A helical minibinder against the DUF177 domain-containing protein of Lactovum miscens

The surface that the starting binder covers on this Lactovum miscens DUF177 domain-containing protein is a patch of leucine and phenylalanine side chains, bordered by acidic residues and exposed backbone. The binder, 63 residues long, lays two helices across it. Every structure here is a model, and every verdict on binding comes from calculation rather than measurement.

The target sequence is: MRWKIDEIRKLKGIDFENEVLDLKSELMNRNPEILDITSIKVNGSVKFDGKFYDLFAQASYEITLPSSRSLEPVKIKQSLDIFETYSDSEEDLKNEEVFPLESDEISLDEAVADNILLEIPLRRLTVEEEDSVKSVQGNSWKVMSEEEYKKYQEEKKRESSPFAGLGEIFNKSLDE

The starting binder is: QRLRLPPASVFYAVYLEEKRRVMRRAPHMSGAERRRLRFELKMLLREIREAIRRLRARAARRQ

Predicted complex (target, then binder):
């Protein structure tokens, strides 16, 4: 499911409810740790506020991943709230948390797939494993201190960007 | 017939390495830091997806 930005502006926003996305093949190909995933039920809207395009989506699904401890299958029921802002202005992209528009479109499928991959917990435990350790969190996101954040930013500047490494991979593929 | 490309999982490993790097350095994040890092990781996933798409489109045209 995707929309042209002209369509979003003409309709003064687009609402969607009980849309069902089939992303299993794409997600399992991108992350082979995914053992299974259901269809994704999505509700939300995409709107234009005069400057930005705002995508709001709630995605509901169940994902099966190997336990971080035992590799046994773990079924995790998730509901994600997705908020993304888009612009085709290079100036807005420099200083804002704003995504570029690709081909003057917003794709719900692509936004949902990327957010599902982002929200895959690095630590997954079965019910039995959780009972035995009870303090282990399945989500690895934590708050970093300002000093640690500054060190992260400085280290990232010194290291090759993951994006820079992408150019090398693509060049090798094209030379074939 | 399409050219043999690296699997999408190879590109996803780049994302995972960056995510692990962020997590190692940041036992705690402010709300603003969390939002910025989440945005940067989403941008990385998006750029990987778009780059794979461009490679596959180019490979298909060489047939």
């Amino acid at each position: 499911m995707r929309w042209k930005i002209d369509e979003i502006r003409k309709l003064k926003g687009i609402d969607f409810e009980n849309e069902v996305l089939d992303l299993k093949s794409e997600l399992m190909n991108r992350n082979p740790e995914i053992l299974d995933i259901t269809s994704i039920k999505v509700n939300g809207s995409v709107k234009f506020d005069g400057k930005f395009y705002d995508l709001f989506a709630q995605a509901s699904y169940e994902i099966t991943l190997p336990s971080s401890r035992s590799l046994e299958p773990v079924k995790i029921k998730q509901s994600l709230d997705i908020f993304e802002t888009y612009s085709d202005s290079e100036e807005d992209l420099k200083n804002e948390e704003v995504f570029p528009l690709e081909s003057d479109e917003i794709s719900l499928d692509e936004a949902v797939a990327d957010n599902i991959l982002l929200e895959i917990p690095l630590r997954r435990l079965t019910v039995e494993e959780e009972d035995s350790v009870k303090s282990v969190q399945g989500n690895s996101w934590k708050v970093m201190s300002e000093e640690e954040y500054k060190k992260y930013q400085e280290e990232k500047k010194r290291e090759s960007s993951p994006f820079a490494g992408l150019g090398e991979i693509f060049n090798k593929s094209l030379d074939e | 017939q399409r050219l043999r490309l690296p699997p999408a999982s190879v590109f996803y490993a780049v994302y995972l390495e960056e995510k692990r790097r962020v997590m190692r350095r940041a036992p705690h994040m402010s709300g603003a830091e969390r939002r910025r890092l989440r945005f940067e990781l989403k941008m990385l996933l998006r750029e990987i997806r778009e780059a794979i798409r461009r490679l596959r489109a180019r490979a298909a045209r060489r047939q």

The binder's first helix runs past target Arg30, Asn31 and Leu118. Its second covers target Phe99 and Leu118 and offers basic side chains to target Glu84, Glu110, Asp114 and Glu119. Each step mutates the reference, the best design so far, and is compared with it.

Step 1 changes binder His28 to Tyr, and predicted binding is about the same. Neither ring makes a lasting target contact from this loop position. The pose shifts and sheds some contacts elsewhere, and the starting design remains the reference.

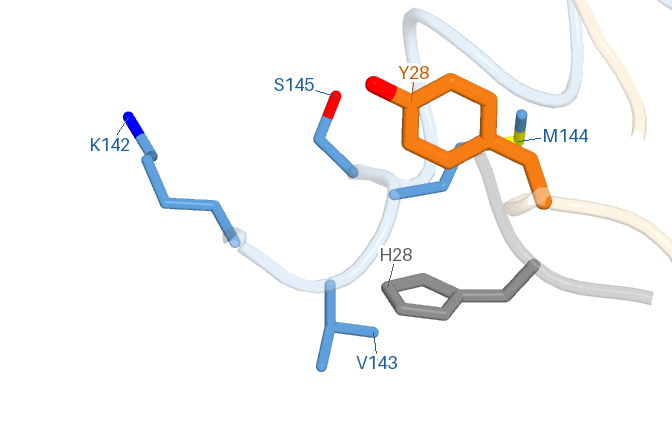
Binder His28 to Tyr near target Val143 and Met144, with the old side chain gray, the new one orange and target residues blue. Only one of the repeated predictions is pictured each time, with dashes for its possible hydrogen bonds; some don't hold up in repeat predictions, and the text doesn't count them.

Step 2, binder Glu33 to Ala, is computed to be unfavorable and is dropped. This second-helix position has no stable contact with the target before or after, so the contacts do not explain the loss.

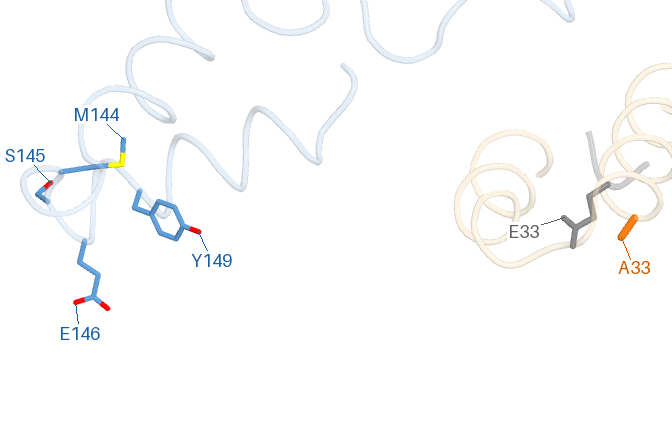
Binder Glu33 to Ala, with target Met144, Glu146 and Tyr149.

In step 3, binder Phe11 to Leu makes little computed difference and is not kept. The pose moves, but neither side chain engages the target from this spot on the first helix, which may be why the smaller one is tolerated.

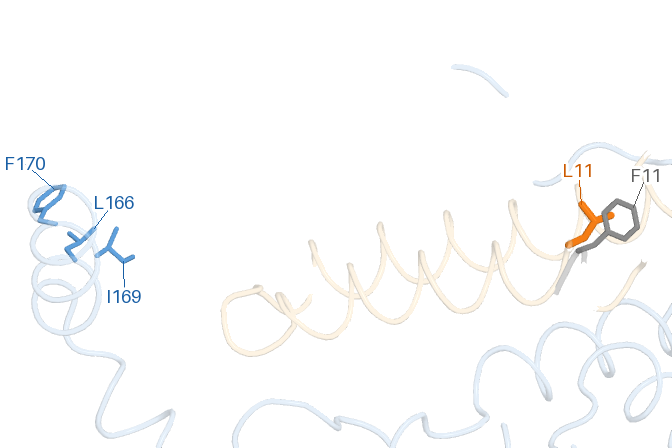
Binder Phe11 to Leu, with target Leu166, Ile169 and Phe170.

Step 4 combines binder Glu33 to Trp with Leu41 to His, and the model finds the result less likely to bind. Trp33 only grazes target Tyr152. Leu41 rests against target Leu118, whereas His41 meets target Phe163 in a shifted pose that loses first-helix contacts with target Asn29, Arg30 and Pro32. A polar ring may suit the leucine patch poorly, but the two effects cannot be separated. Both mutations are discarded.

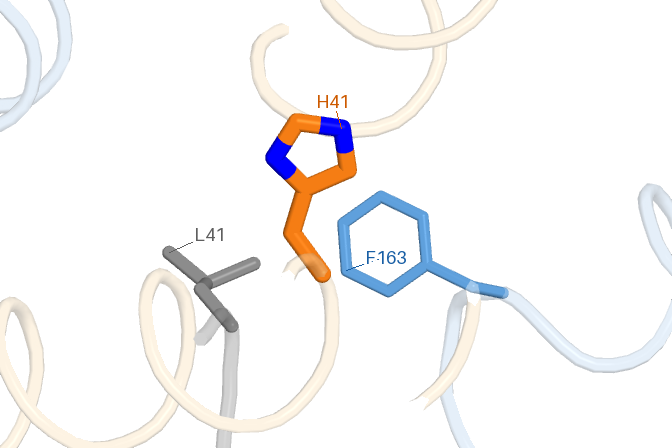
Binder Leu41 to His beside target Phe163, with the old binder laid onto the new pose.

Step 5 changes binder Arg46 to Asp and Arg49 to His, a pair computed to be strongly unfavorable. In the reference, Arg46 lies against target Phe99, and Arg49 forms salt bridges with target Glu110 and Asp114. The variant cannot be placed reliably and is dropped. Removing two positive charges and adding a negative one probably spoils the match to this acidic surface.

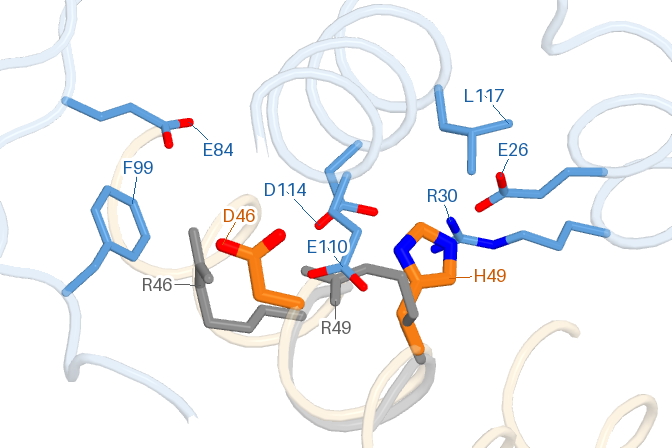
Binder Arg46 to Asp and Arg49 to His, overlaid on the reference pose near target Phe99, Glu110 and Asp114.

Step 6, binder Ser9 to Gly, is neutral by the model and is not carried forward. The serine sits against target Pro32, while glycine only brushes that residue and target Arg30. This small side chain seems to contribute little.

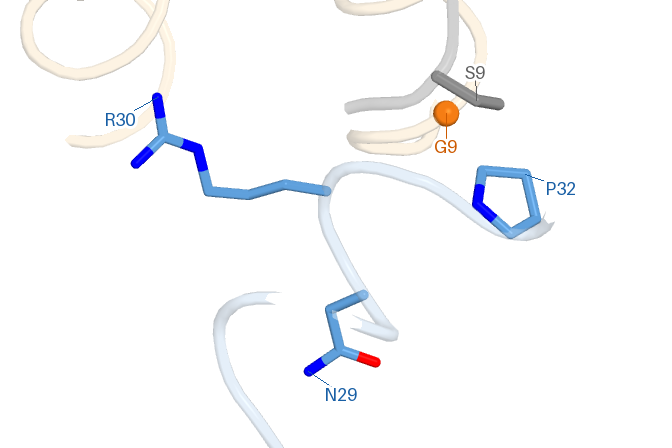
Binder Ser9 to Gly, with target Asn29, Arg30 and Pro32.

In step 7, binder Arg4 to Gln and Arg25 to Val leave predicted binding essentially unchanged. Neither position, one in the opening loop and one in the first helix, holds a target contact before or after. These charges appear dispensable in this pose, and the reference stands.

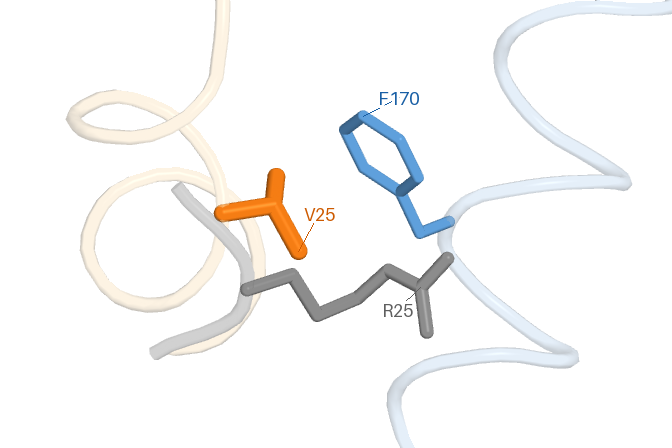
Binder Arg25 to Val and target Phe170, with the old binder laid onto the new pose.

Step 8 takes binder Lys42 to Asp, and the design becomes far less likely to bind, by the model. The lysine reaches from the second helix across target Phe99 and Leu118 to form a salt bridge with target Glu84. No trustworthy pose emerges for the variant, which is rejected. A short carboxylate would plausibly repel that glutamate and be costly to bury among hydrophobic neighbors.

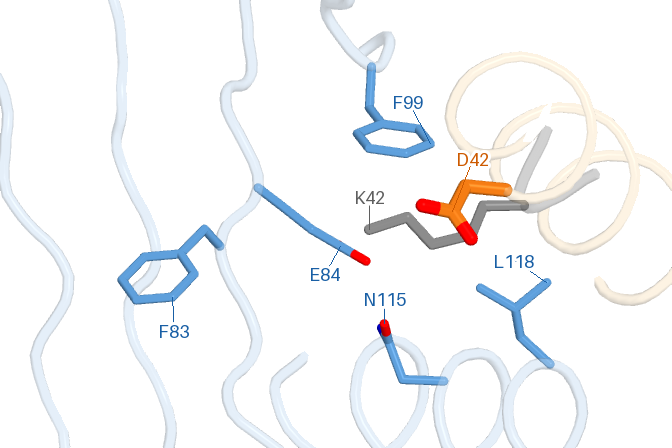
Binder Lys42 to Asp, overlaid on the reference pose near target Glu84, Phe99 and Leu118.

Step 9, binder Leu16 to Phe, is computed to be favorable and becomes the reference. The leucine hardly reaches target Leu122, whereas the phenylalanine settles against target Asn31 as the pose shifts. Binder Tyr12 gives up that asparagine and hydrogen-bonds to target Arg30, while binder Ser9 and Lys19 gain hydrogen bonds to the backbone of target Asn29 and Leu117, respectively. The larger ring seems to help by reseating the first helix.

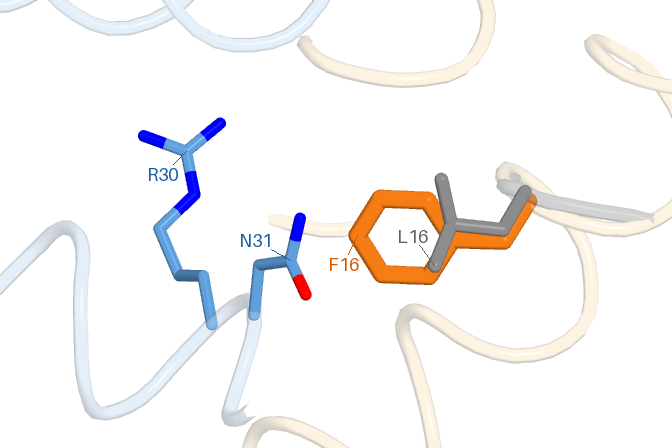
Binder Leu16 to Phe near target Arg30 and Asn31, with the old binder laid onto the new pose.

Step 10 pairs binder Glu18 to Ala with Glu50 to Arg, and the model makes this design more likely to bind. Glu18 has no lasting partner, but Ala18 lies against target Phe163. At binder position 50, a like-charge encounter with target Glu102 becomes a salt bridge. The pose shifts too, bringing binder Val10 against target Ser173 and binder Phe11 against target Phe170 and Leu174. Clearing a charge from a hydrophobic face and reversing a repulsion could both help, though neither is tested alone. Both mutations join Phe16 in the reference.

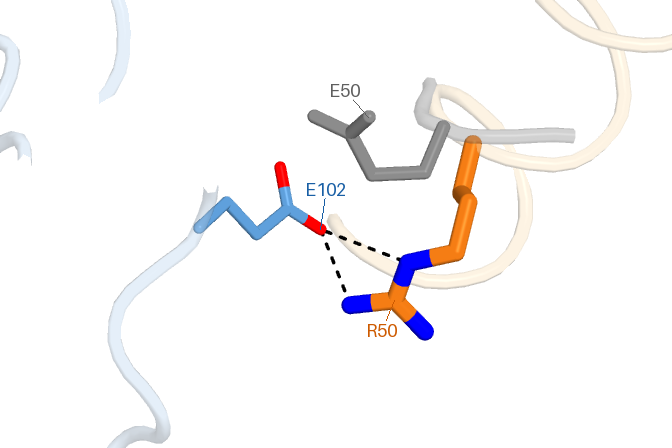
Binder Glu50 to Arg beside target Glu102.

In step 11, binder Lys19 to Arg and His28 to Arg are computed to be neutral, and neither is kept. Lys19 hydrogen-bonds to the backbone of target Leu117, Leu118 and Ile120, and arginine retains the latter two. In the loop, His28 now lies on target Met144, Tyr149 and Tyr152, and its replacement loses only Tyr149. Each arginine seems an adequate substitute.

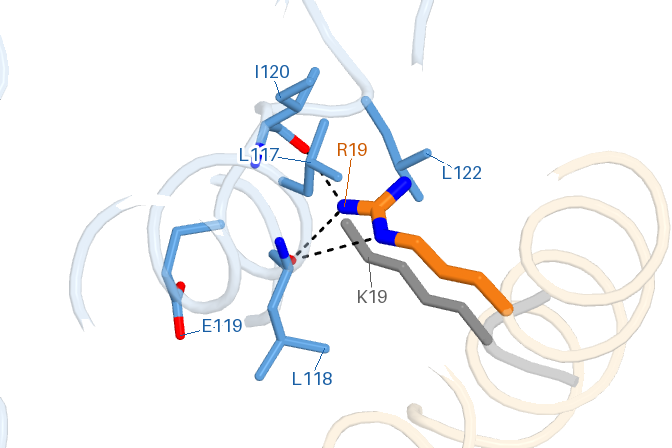
Binder Lys19 to Arg, with target Leu117, Leu118 and Ile120.

Step 12 makes binder Lys19 to Arg alone, and the design is about as likely to bind, by the model. Arginine again bonds to the backbone of target Leu118 and Ile120, suggesting that these carbonyls accept either positively charged donor. The reference keeps lysine.

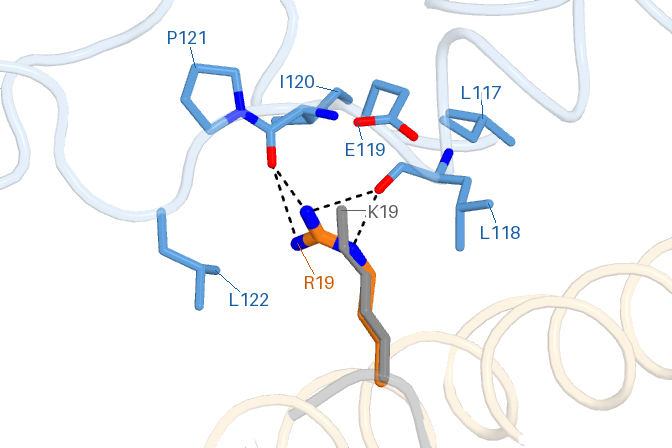
Binder Lys19 to Arg along the target stretch from Leu117 to Leu122.

Step 13 combines binder Lys19 to Arg with Lys42 to Leu, with no appreciable change in predicted binding. Arg19 behaves as before. Leu42 gives up the salt bridge to target Glu84 and a hydrogen bond to target Asn115, but nestles among target Phe99, Asp114, Asn115 and Leu118. The reference is unchanged.

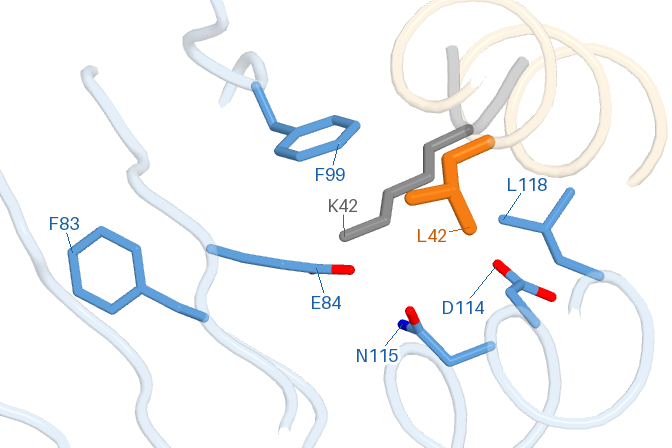
Binder Lys42 to Leu, with target Glu84, Phe99 and Leu118.

Step 14, binder Lys42 to Leu by itself, is computed to be neutral and is not adopted. The leucine makes the same contacts as in step 13, so the salt bridge appears replaceable by nonpolar packing. Aspartate's large penalty here therefore probably reflects its negative charge and poor packing more than the missing lysine charge.

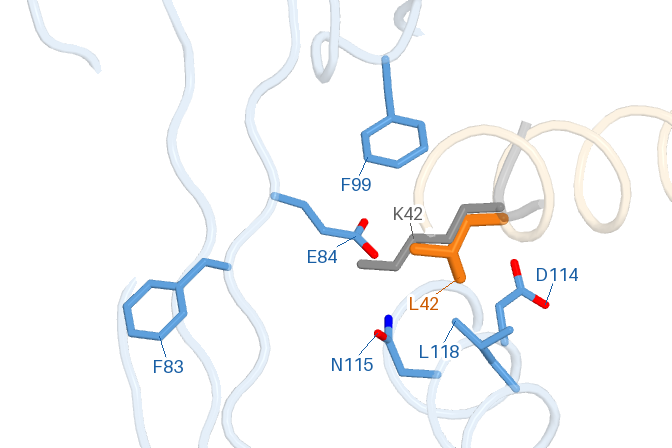
Binder Lys42 to Leu, with target Phe99, Asp114, Asn115 and Leu118.

In step 15, binder Lys19 to Arg and Ala60 to Arg come out level with the reference in the model, and neither is retained. Arg19 makes its familiar backbone bonds, while position 60, near the end of the second helix, has no settled target contact with either side chain.

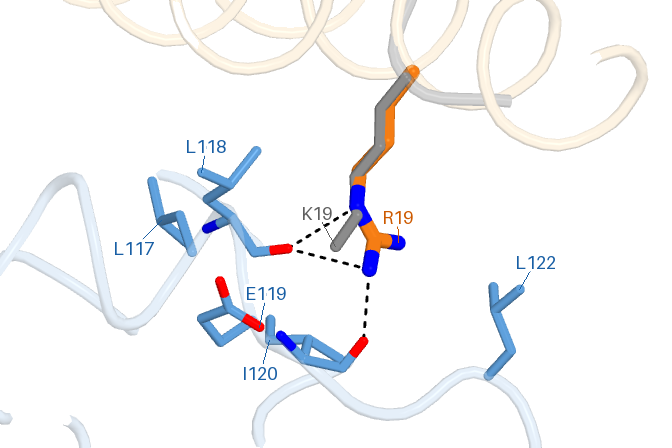
Binder Lys19 to Arg, with target Leu118, Ile120 and Leu122.

Step 16 changes binder Tyr15 to Phe and Arg56 to Glu, which together are computed to be unfavorable and are dropped. Without its hydroxyl, residue 15 loses a hydrogen bond to the backbone of target Leu118 and finds no stable replacement. The pose shifts, and binder Ser9 lets go of target Asn29 and Pro32. Residue 56 has no steady partner in either form, so the hydroxyl is the likelier cause, although the charge reversal could matter near an acidic target.

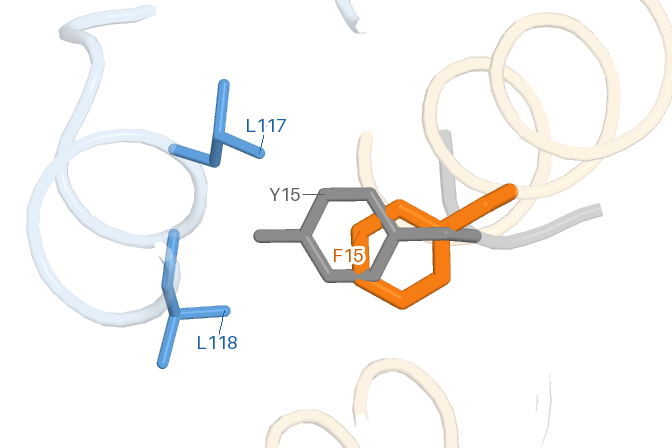
Binder Tyr15 to Phe beside target Leu117 and Leu118.

With binder Val14 to Trp in step 17, the design is less likely to bind, by the model, and valine stays. Valine fits against target Leu166 and Ile169, whereas tryptophan holds neither. The pose moves, and binder Tyr15 and Lys19 lose their bonds to target Leu118 and Ile120, respectively. The indole is probably too bulky for this part of the first helix.

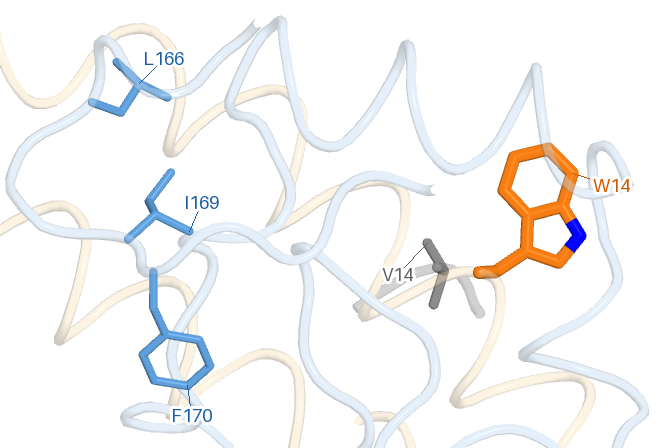
Binder Val14 to Trp, with target Leu166, Ile169 and Phe170.

Step 18, binder Lys19 to Arg with Arg38 to Lys, leaves computed binding much as it is and is not kept. Arg19 bonds to the backbone as before and also leans on target Ile120. Lys38 preserves both the packing against target Leu118 and the salt bridge to target Glu119, so either long basic side chain seems to serve.

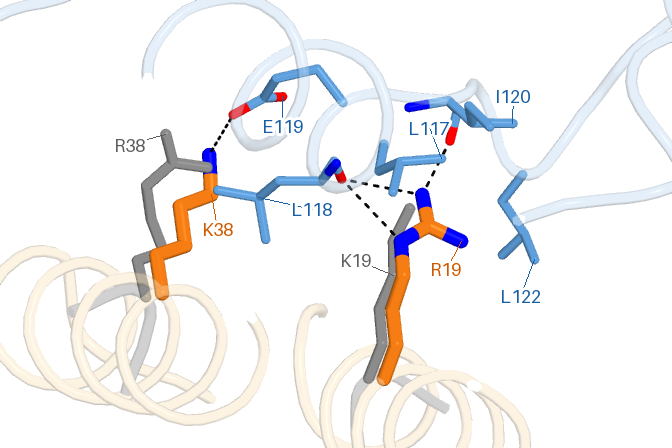
Binder Lys19 to Arg and Arg38 to Lys, with target Leu118, Glu119 and Ile120.

The best design overall is that of step 10, carrying Leu16 to Phe, Glu18 to Ala and Glu50 to Arg. By the model, it is far more likely to bind than the starting design, and its interface is predicted with confidence.

Its sequence is: QRLRLPPASVFYAVYFEAKRRVMRRAPHMSGAERRRLRFELKMLLREIRRAIRRLRARAARRQ

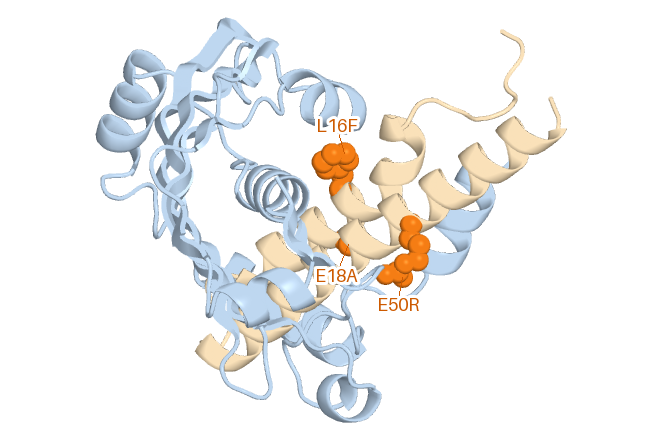
The whole final complex, with the target pale blue, the binder pale orange, and binder Phe16, Ala18 and Arg50 as orange spheres.

The predictions favor a second helix that answers the target's acidic border with long basic side chains: binder position 38 for target Glu119, 49 for Glu110 and Asp114, 50 for Glu102, and 53 for Glu110. Binder Phe39, Leu41, Met43 and Arg46 cover the patch formed by target Phe99 and Leu118, where position 42 can be lysine or leucine.

On the binder's first helix, they favor phenylalanine at 16 against target Asn31, and hydrogen-bond donors for the backbone around target Leu118: probably tyrosine at 15, and lysine or arginine at 19. Compact nonpolar residues at binder positions 14 and 18 appear to suit target Phe163, Leu166 and Ile169. The clearest things to avoid in the binder are aspartate at 42, tryptophan at 14 and, for no evident reason, alanine at 33. Paired mutations also argue, less directly, against acids at 18, 46, 50 and 56 and histidine at 41 or 49.